# Fitting an antibody to ketohydroxyglutarate aldolase

An arginine projecting from a helix, ringed by antibody aromatics and paired with a glutamate, distinguished this site on ketohydroxyglutarate aldolase from Actinopolyspora. The binder was an antibody Fv. Nothing was measured at the bench: structures and outcomes alike were computed.

Target sequence: MTDEVVVTVHDEWLDHIDTVVQRLRRIGMRVDRVLELVGMITGSLASEYFDDARAVPGVVAVERGETLRIPPGENQ

Starting antibody: VH: QITLKESGPTLVKPTQTLTLTCTVSGFSLTDYSVHWIRQPPGKALEWLGVIFVAGGPIYNAAFMSRLTITKDNSKNQVVLTMNNMDPVDTATYYCARELEGSGAFAYWGQGTLVTVSS VL: DIQMTQSPSSLSASVGDRVTITCKASQDIEYEFAWYQQKPGKAPKLLIYDATNRDTGVPDRFSGSGYGTDFTFTISSLQPEDIATYFCQQYYPPPFTFGQGTKLEIK

The predicted pose of the binder on its target:
Amino acid sequence: MTDEVVVTVHDEWLDHIDTVVQRLRRIGMRVDRVLELVGMITGSLASEYFDDARAVPGVVAVERGETLRIPPGENQ
Amino acid sequence: QITLKESGPTLVKPTQTLTLTCTVSGFSLTDYSVHWIRQPPGKALEWLGVIFVAGGPIYNAAFMSRLTITKDNSKNQVVLTMNNMDPVDTATYYCARELEGSGAFAYWGQGTLVTVSS
Amino acid sequence: DIQMTQSPSSLSASVGDRVTITCKASQDIEYEFAWYQQKPGKAPKLLIYDATNRDTGVPDRFSGSGYGTDFTFTISSLQPEDIATYFCQQYYPPPFTFGQGTKLEIK
Repeated sequence: MTDEVVVTVHDEWLDHIDTVVQRLRRIGMRVDRVLELVGMITGSLASEYFDDARAVPGVVAVERGETLRIPPGENQ
Repeated sequence: QITLKESGPTLVKPTQTLTLTCTVSGFSLTDYSVHWIRQPPGKALEWLGVIFVAGGPIYNAAFMSRLTITKDNSKNQVVLTMNNMDPVDTATYYCARELEGSGAFAYWGQGTLVTVSS
Repeated sequence: DIQMTQSPSSLSASVGDRVTITCKASQDIEYEFAWYQQKPGKAPKLLIYDATNRDTGVPDRFSGSGYGTDFTFTISSLQPEDIATYFCQQYYPPPFTFGQGTKLEIK
């Protein structure tokens, strides 16, 4: 069973984000979007691989997709 | 020096369980995944599976029902277990590690030929 | 699963010839693709990773190209020591898969 996930990438790894994406895909993540400016990678991953995804160099967090926060409408 | 070495029995009878150990040196199993690949005589390589750094395994679906990969980080060992061996499973078995920065297999063990026959 | 179809299955060429081997992936794998050389009784040796990059110590006569689904391996001037079987491989998603191989012989 796969979950929708958001992977947060460390600022120091943003210029290597393609490498982070490749590693996540090889763990079995389906990568849907790479949000380079904010350092987020969205997609789906079976929950049994969340710890391996967290172990990928440059990954700060792996969270279920409902945790993606868009800034409030101060500038909408 | 990065090395991998496969060890275990070279002759197995049909229906028996194969257990192979990959002993690694020059890198930590907490930093790199280890893959198992086999090659039947005169045939193509077949990827069997991987064990990732945090211990999650992925198996090739063709072998999934009878394949287990485990590891012991402190012993530098990755263990392949394959149940219900058959003569068609006769092959050279390799363990391999990825290249730094790529998923390509830069480091291979020497391989061990496992013959399955009565 | 992604199938890797290699062409030709076997090839015979003379020393000094240019040799070309192709591999086609059944799905887009970007550049997550490698070429290997295997001599009888030996483990595979990585030649080209990420479609185009030579591994350390691989002679300049070996090169790779391609992106997406179509990949090409070239030996610019065949040497006697290049007698081997050559395999392609994808590592885009698991399960990782190999081509069936190209046996290269010298005439």

Numbering runs sequentially along each chain, and antibody residues are labelled heavy or light.

That arginine, target R26, lay against light Y91, P94 and F96, while light E32 formed salt bridges with it and target R25. Heavy CDR-H2 covered target I27 and Y49 and made backbone hydrogen bonds to target D52. Each mutant was built on the incumbent, the best design so far, and compared with it.

## Heavy A54→K

Heavy A54, in CDR-H2, rested against target D51 and D52, with a backbone hydrogen bond to the latter. The mutant's predicted affinity fell sharply. No reliable pose emerged, leaving unexplained why lysine fared so poorly beside acidic residues.

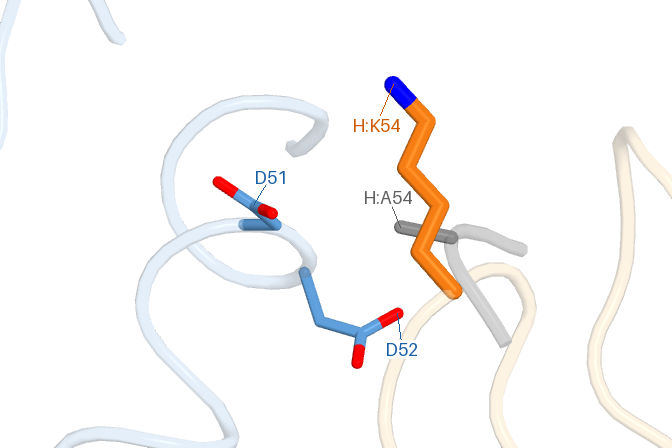
Heavy A54→K beside target D51 and D52, with the old side chain gray, the new one orange and target residues blue. Throughout, dashed lines are the polar contacts of just the one model drawn; the text follows the consensus of the predictions, so the two can differ.

## Heavy E98→N and light Y31→D

Heavy E98, in CDR-H3, had no steady target contact; light Y31, in CDR-L1, touched and hydrogen-bonded to target Q22. In the model, the pair seemed to hurt binding badly. The mutant could not be placed with confidence, and neither swap could be blamed individually.

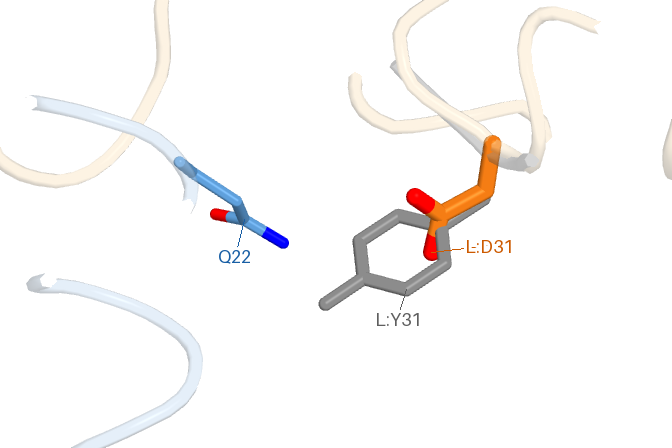
Light Y31→D near target Q22, overlaid on the incumbent's pose.

## Heavy P57→D and light P94→Q

Heavy P57, in CDR-H2, made a backbone hydrogen bond to target Y49, and light P94, in CDR-L3, leaned on target R26. These swaps rendered the modelled binder far less sticky. Its pose was uncertain. Replacing prolines may have loosened either loop.

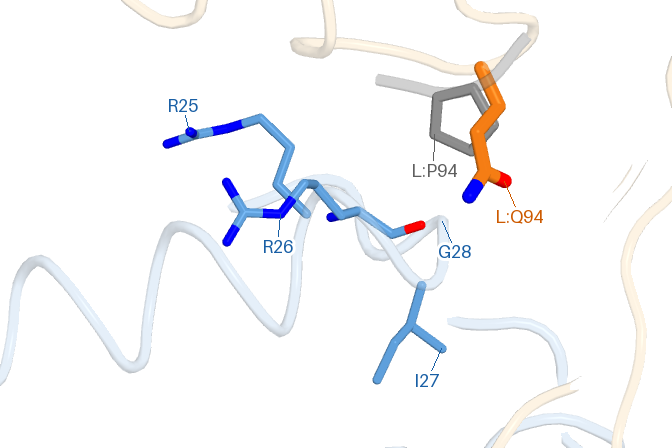
Light P94→Q on the incumbent's pose, near target R25, R26, I27 and G28.

## Heavy F52→W and heavy G56→Y

Within CDR-H2, heavy F52 sat against target I27, Y49 and D52, while heavy G56 made a backbone hydrogen bond to target D52. Frankly, the prediction looked like a long step backward. No dependable structure resulted; the added bulk may have crowded a loop lying close to the target.

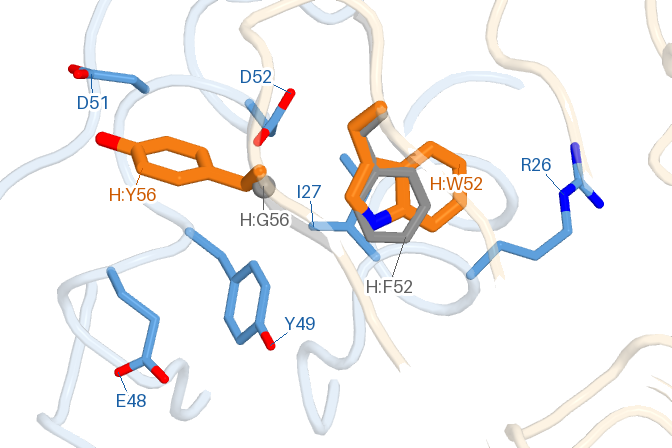
Heavy F52→W and G56→Y on the incumbent's pose, near target I27, Y49 and D52.

## Heavy F52→L and heavy A54→K

Heavy F52 touched target I27, Y49 and D52, and heavy A54 touched target D51 and D52. Predicted binding surpassed the incumbent's, and both swaps were carried forward.

Heavy L52 kept the same partners, while heavy K54 preserved alanine's contacts and also reached target A55. Lysine alone had fared badly, so its effect depended on its neighbour. Perhaps the smaller leucine let the loop accommodate it, although leucine was never tried alone.

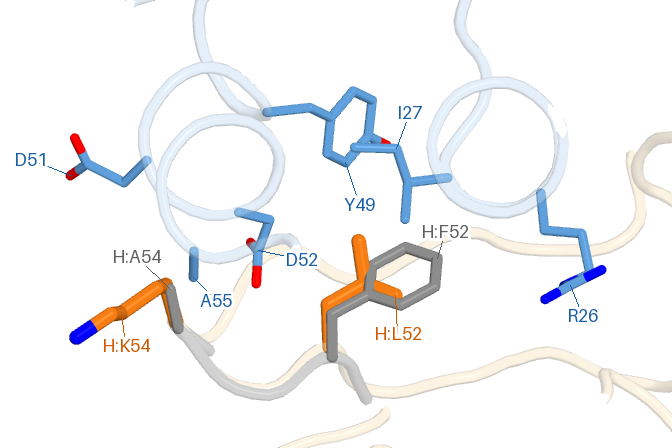
Heavy F52→L and A54→K facing target I27, Y49, D51, D52 and A55.

## Heavy I58→T

Heavy I58, in CDR-H2, nestled against target I27 and Y49. Computed affinity dropped steeply. There was no trustworthy pose, but the shorter, more polar threonine probably covered this hydrophobic patch poorly.

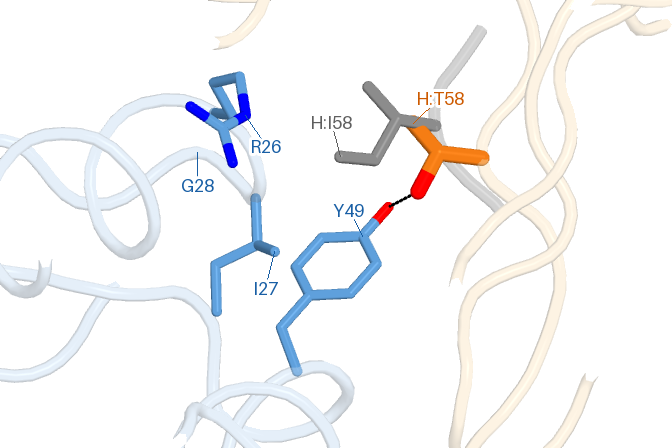
Heavy I58→T beside target I27 and Y49.

## Heavy K54→E

Heavy K54 lay along target D51, D52 and A55. The swap seemed to damage predicted binding severely. The model settled on no clear pose. Repulsion between glutamate and the target aspartates was plausible, though charge could not explain lysine's earlier failure.

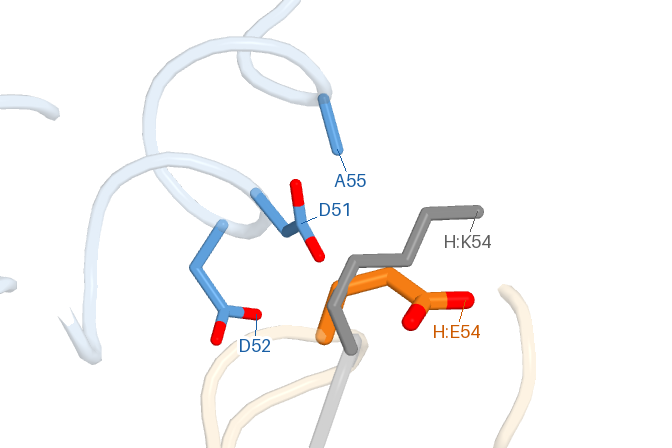
Heavy K54→E on the incumbent's pose, beside target D51, D52 and A55.

## Light Y92→I

Light Y92, in CDR-L3, rested on target R25. Isoleucine left the binder much less sticky in the prediction. It still touched target R25, and light E30 gained a hydrogen bond to target Q22. However, light E32 lost its salt bridge to target R25, and light Y91 lost its packing against target R26. The tyrosine may have helped organize these neighbours.

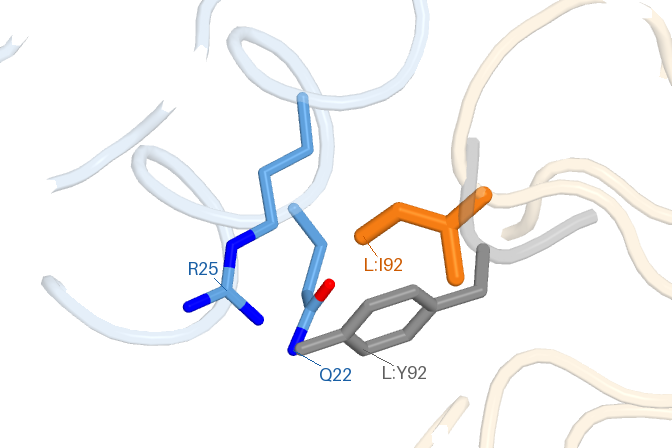
Light Y92→I with target Q22 and R25.

## Light P93→G

Light P93, in CDR-L3, only grazed target R25. The mutant looked like an improvement in the model and became the incumbent. Glycine made equally little contact, and light Y31 stopped packing against target Q22. The contacts did not explain the gain; extra backbone freedom might have.

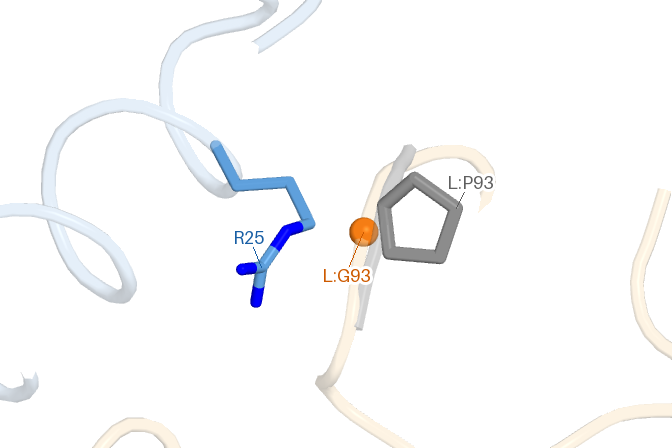
Light P93→G near target R25.

## Heavy P57→A and heavy G103→D

Heavy P57 had its backbone hydrogen bond to target Y49, and heavy G103, in CDR-H3, brushed target R26. Predicted binding trailed far behind the incumbent's. No convincing pose emerged. Aspartate might not have fitted where glycine had, but either swap could have been responsible.

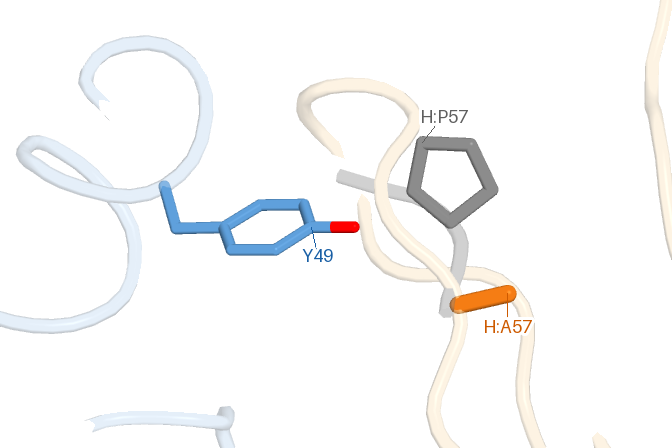
Heavy P57→A beside target Y49.

## Light Y91→W

Light Y91, in CDR-L3, pressed against target R26. The mutant's predicted affinity decreased. Tryptophan retained that packing and added a backbone hydrogen bond to target R26, so the contacts did not account for the loss. The larger ring may have strained its surroundings.

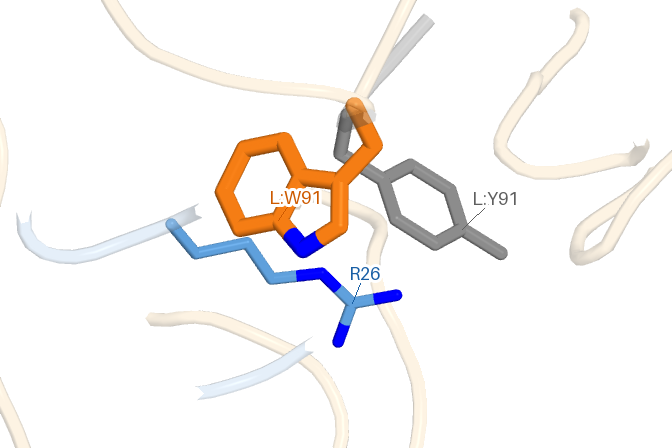
Light Y91→W beside target R26.

## Light Y92→K

Light Y92 lay against target R25. Lysine seemed very harmful to modelled binding, and the pose was unresolved. A positive charge beside arginine was probably unwelcome, and the failure of isoleucine too suggested that tyrosine itself mattered.

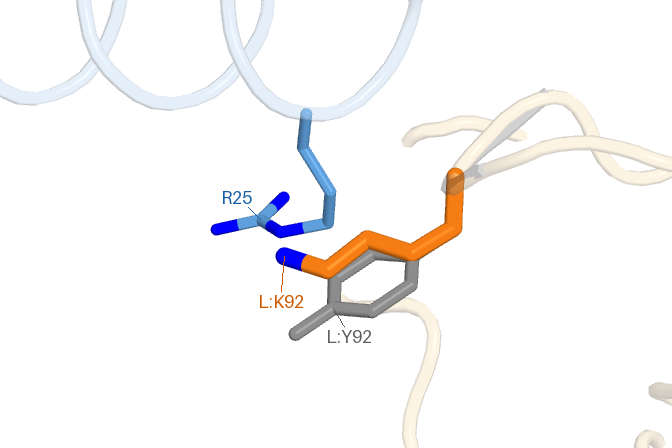
Light Y92→K near target R25, overlaid on the incumbent's pose.

## Heavy K54→N and light P94→Y

Heavy K54 contacted target D51, D52 and A55, while light P94 contacted target R26. Together the swaps made the computed binder far less sticky. Without a reliable pose the cause remained unclear, though both mutants replacing light P94 had fared badly.

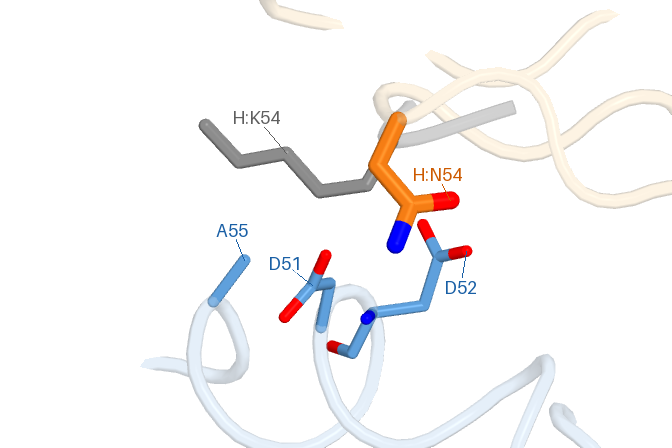
Heavy K54→N on the incumbent's pose, near target D51, D52 and A55.

## Light Y31→H

Light Y31 hydrogen-bonded to target Q22. Honestly, the prediction looked like a wash, and the incumbent stayed. Histidine made no lasting contact, and light E32 lost its salt bridge to target R25, suggesting that neither interaction was essential.

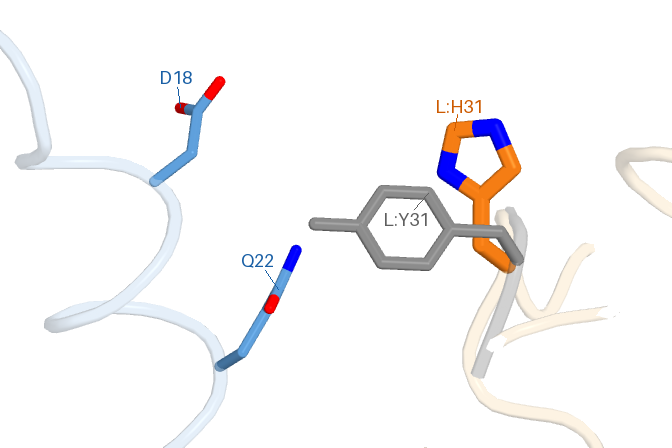
Light Y31→H near target D18 and Q22.

## Heavy P57→K and heavy G101→D

Heavy P57 made a backbone hydrogen bond to target Y49; heavy G101, in CDR-H3, had no consistent partner. Modelled binding exceeded the incumbent's, and both swaps were kept.

Heavy K57 retained the backbone bond. Heavy D101 formed a salt bridge with target R23, and heavy E100 gained a backbone hydrogen bond to the same arginine. Recruiting CDR-H3 was a plausible explanation, but neither swap was tested separately.

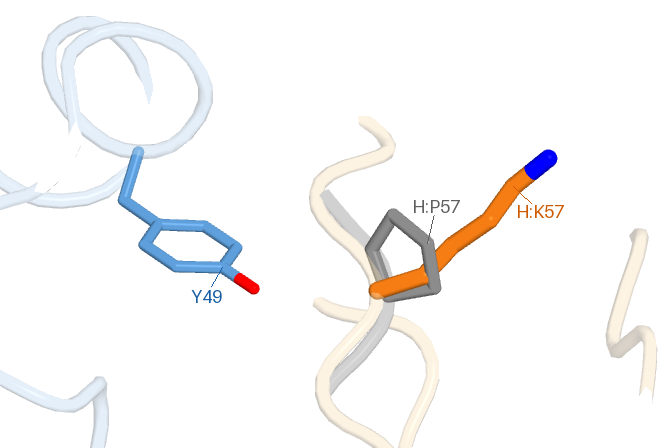
Heavy P57→K beside target Y49.

## Light Y31→D

In this incumbent, light Y31 both packed against and hydrogen-bonded to target Q22. Predicted affinity was roughly maintained, and the swap was not adopted. Aspartate scarcely reached target Q22, while light E30 replaced light E32 in the salt bridge to target R25, perhaps compensating. The earlier loss with this swap may have reflected heavy E98→N or the different background.

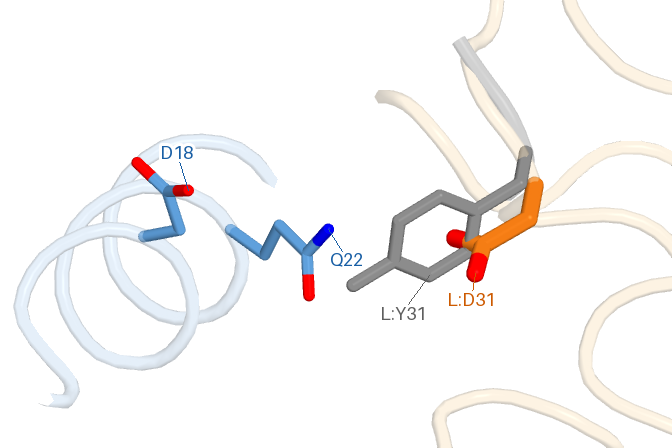
Light Y31→D near target D18 and Q22.

## Heavy L52→F and heavy K54→A

These swaps restored the starting residues. Heavy L52 had touched target I27, Y49 and D52, and heavy K54 target D51, D52 and A55. Predicted binding resembled that of the incumbent, which was retained.

The restored residues made their original contacts, without target A55. Heavy I58 also lost its packing against target I27, and light P94 against target G28. The leucine and lysine pair apparently mattered less in this background.

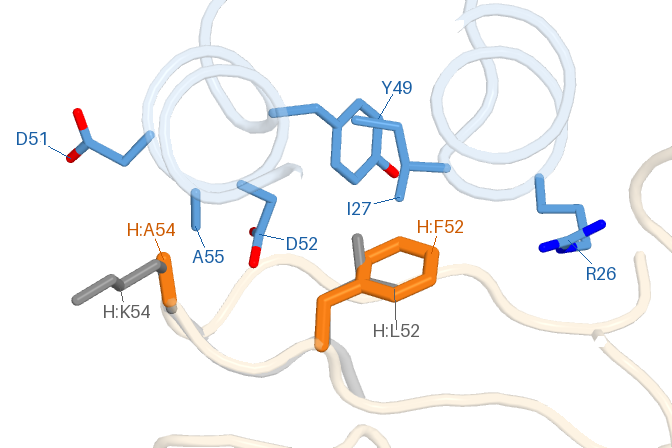
Heavy L52→F and K54→A facing target I27, Y49, D51, D52 and A55.

## The final design and what the target wants

The best design carried heavy F52→L, A54→K, P57→K and G101→D, plus light P93→G. It was predicted to bind far better than the start, with a confidently modelled interface.

Final antibody: VH: QITLKESGPTLVKPTQTLTLTCTVSGFSLTDYSVHWIRQPPGKALEWLGVILVKGGKIYNAAFMSRLTITKDNSKNQVVLTMNNMDPVDTATYYCARELEDSGAFAYWGQGTLVTVSS VL: DIQMTQSPSSLSASVGDRVTITCKASQDIEYEFAWYQQKPGKAPKLLIYDATNRDTGVPDRFSGSGYGTDFTFTISSLQPEDIATYFCQQYYGPPFTFGQGTKLEIK

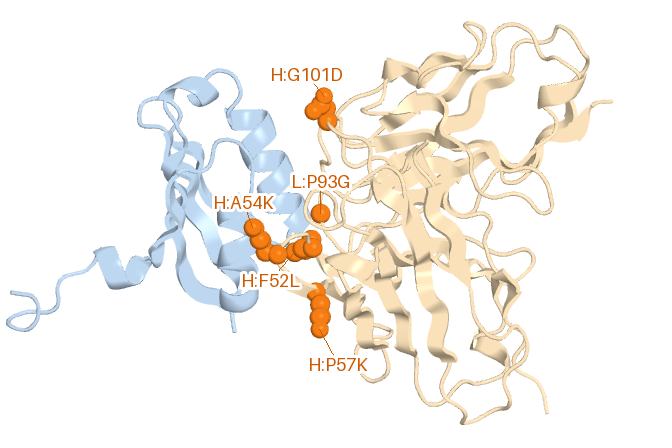
The final complex, with the target pale blue, the binder pale orange and side chains that differ from the start as orange spheres.

In the heavy chain, the predictions favored hydrophobic cover for target I27 and Y49: leucine or phenylalanine at heavy 52 and isoleucine at heavy 58, with CDR-H2 keeping its backbone hydrogen bonds to target Y49 and D52. Heavy 54 accepted alanine alongside heavy F52, or lysine alongside heavy L52. Aspartate at heavy 101, facing target R23, was favored together with lysine at heavy 57.

Around target R25 and R26, they favored tyrosines at light 91 and 92 and a flexible glycine at light 93. Light E32, P94 and F96 stayed against target R26, though none was tested alone, while light 31 tolerated histidine or aspartate.

The predictions argued against glutamate at heavy 54, threonine at heavy 58, tryptophan at light 91, and isoleucine or lysine at light 92. More tentatively, because the evidence came from paired swaps, they discouraged added bulk at heavy 52 and 56 and replacement of light P94.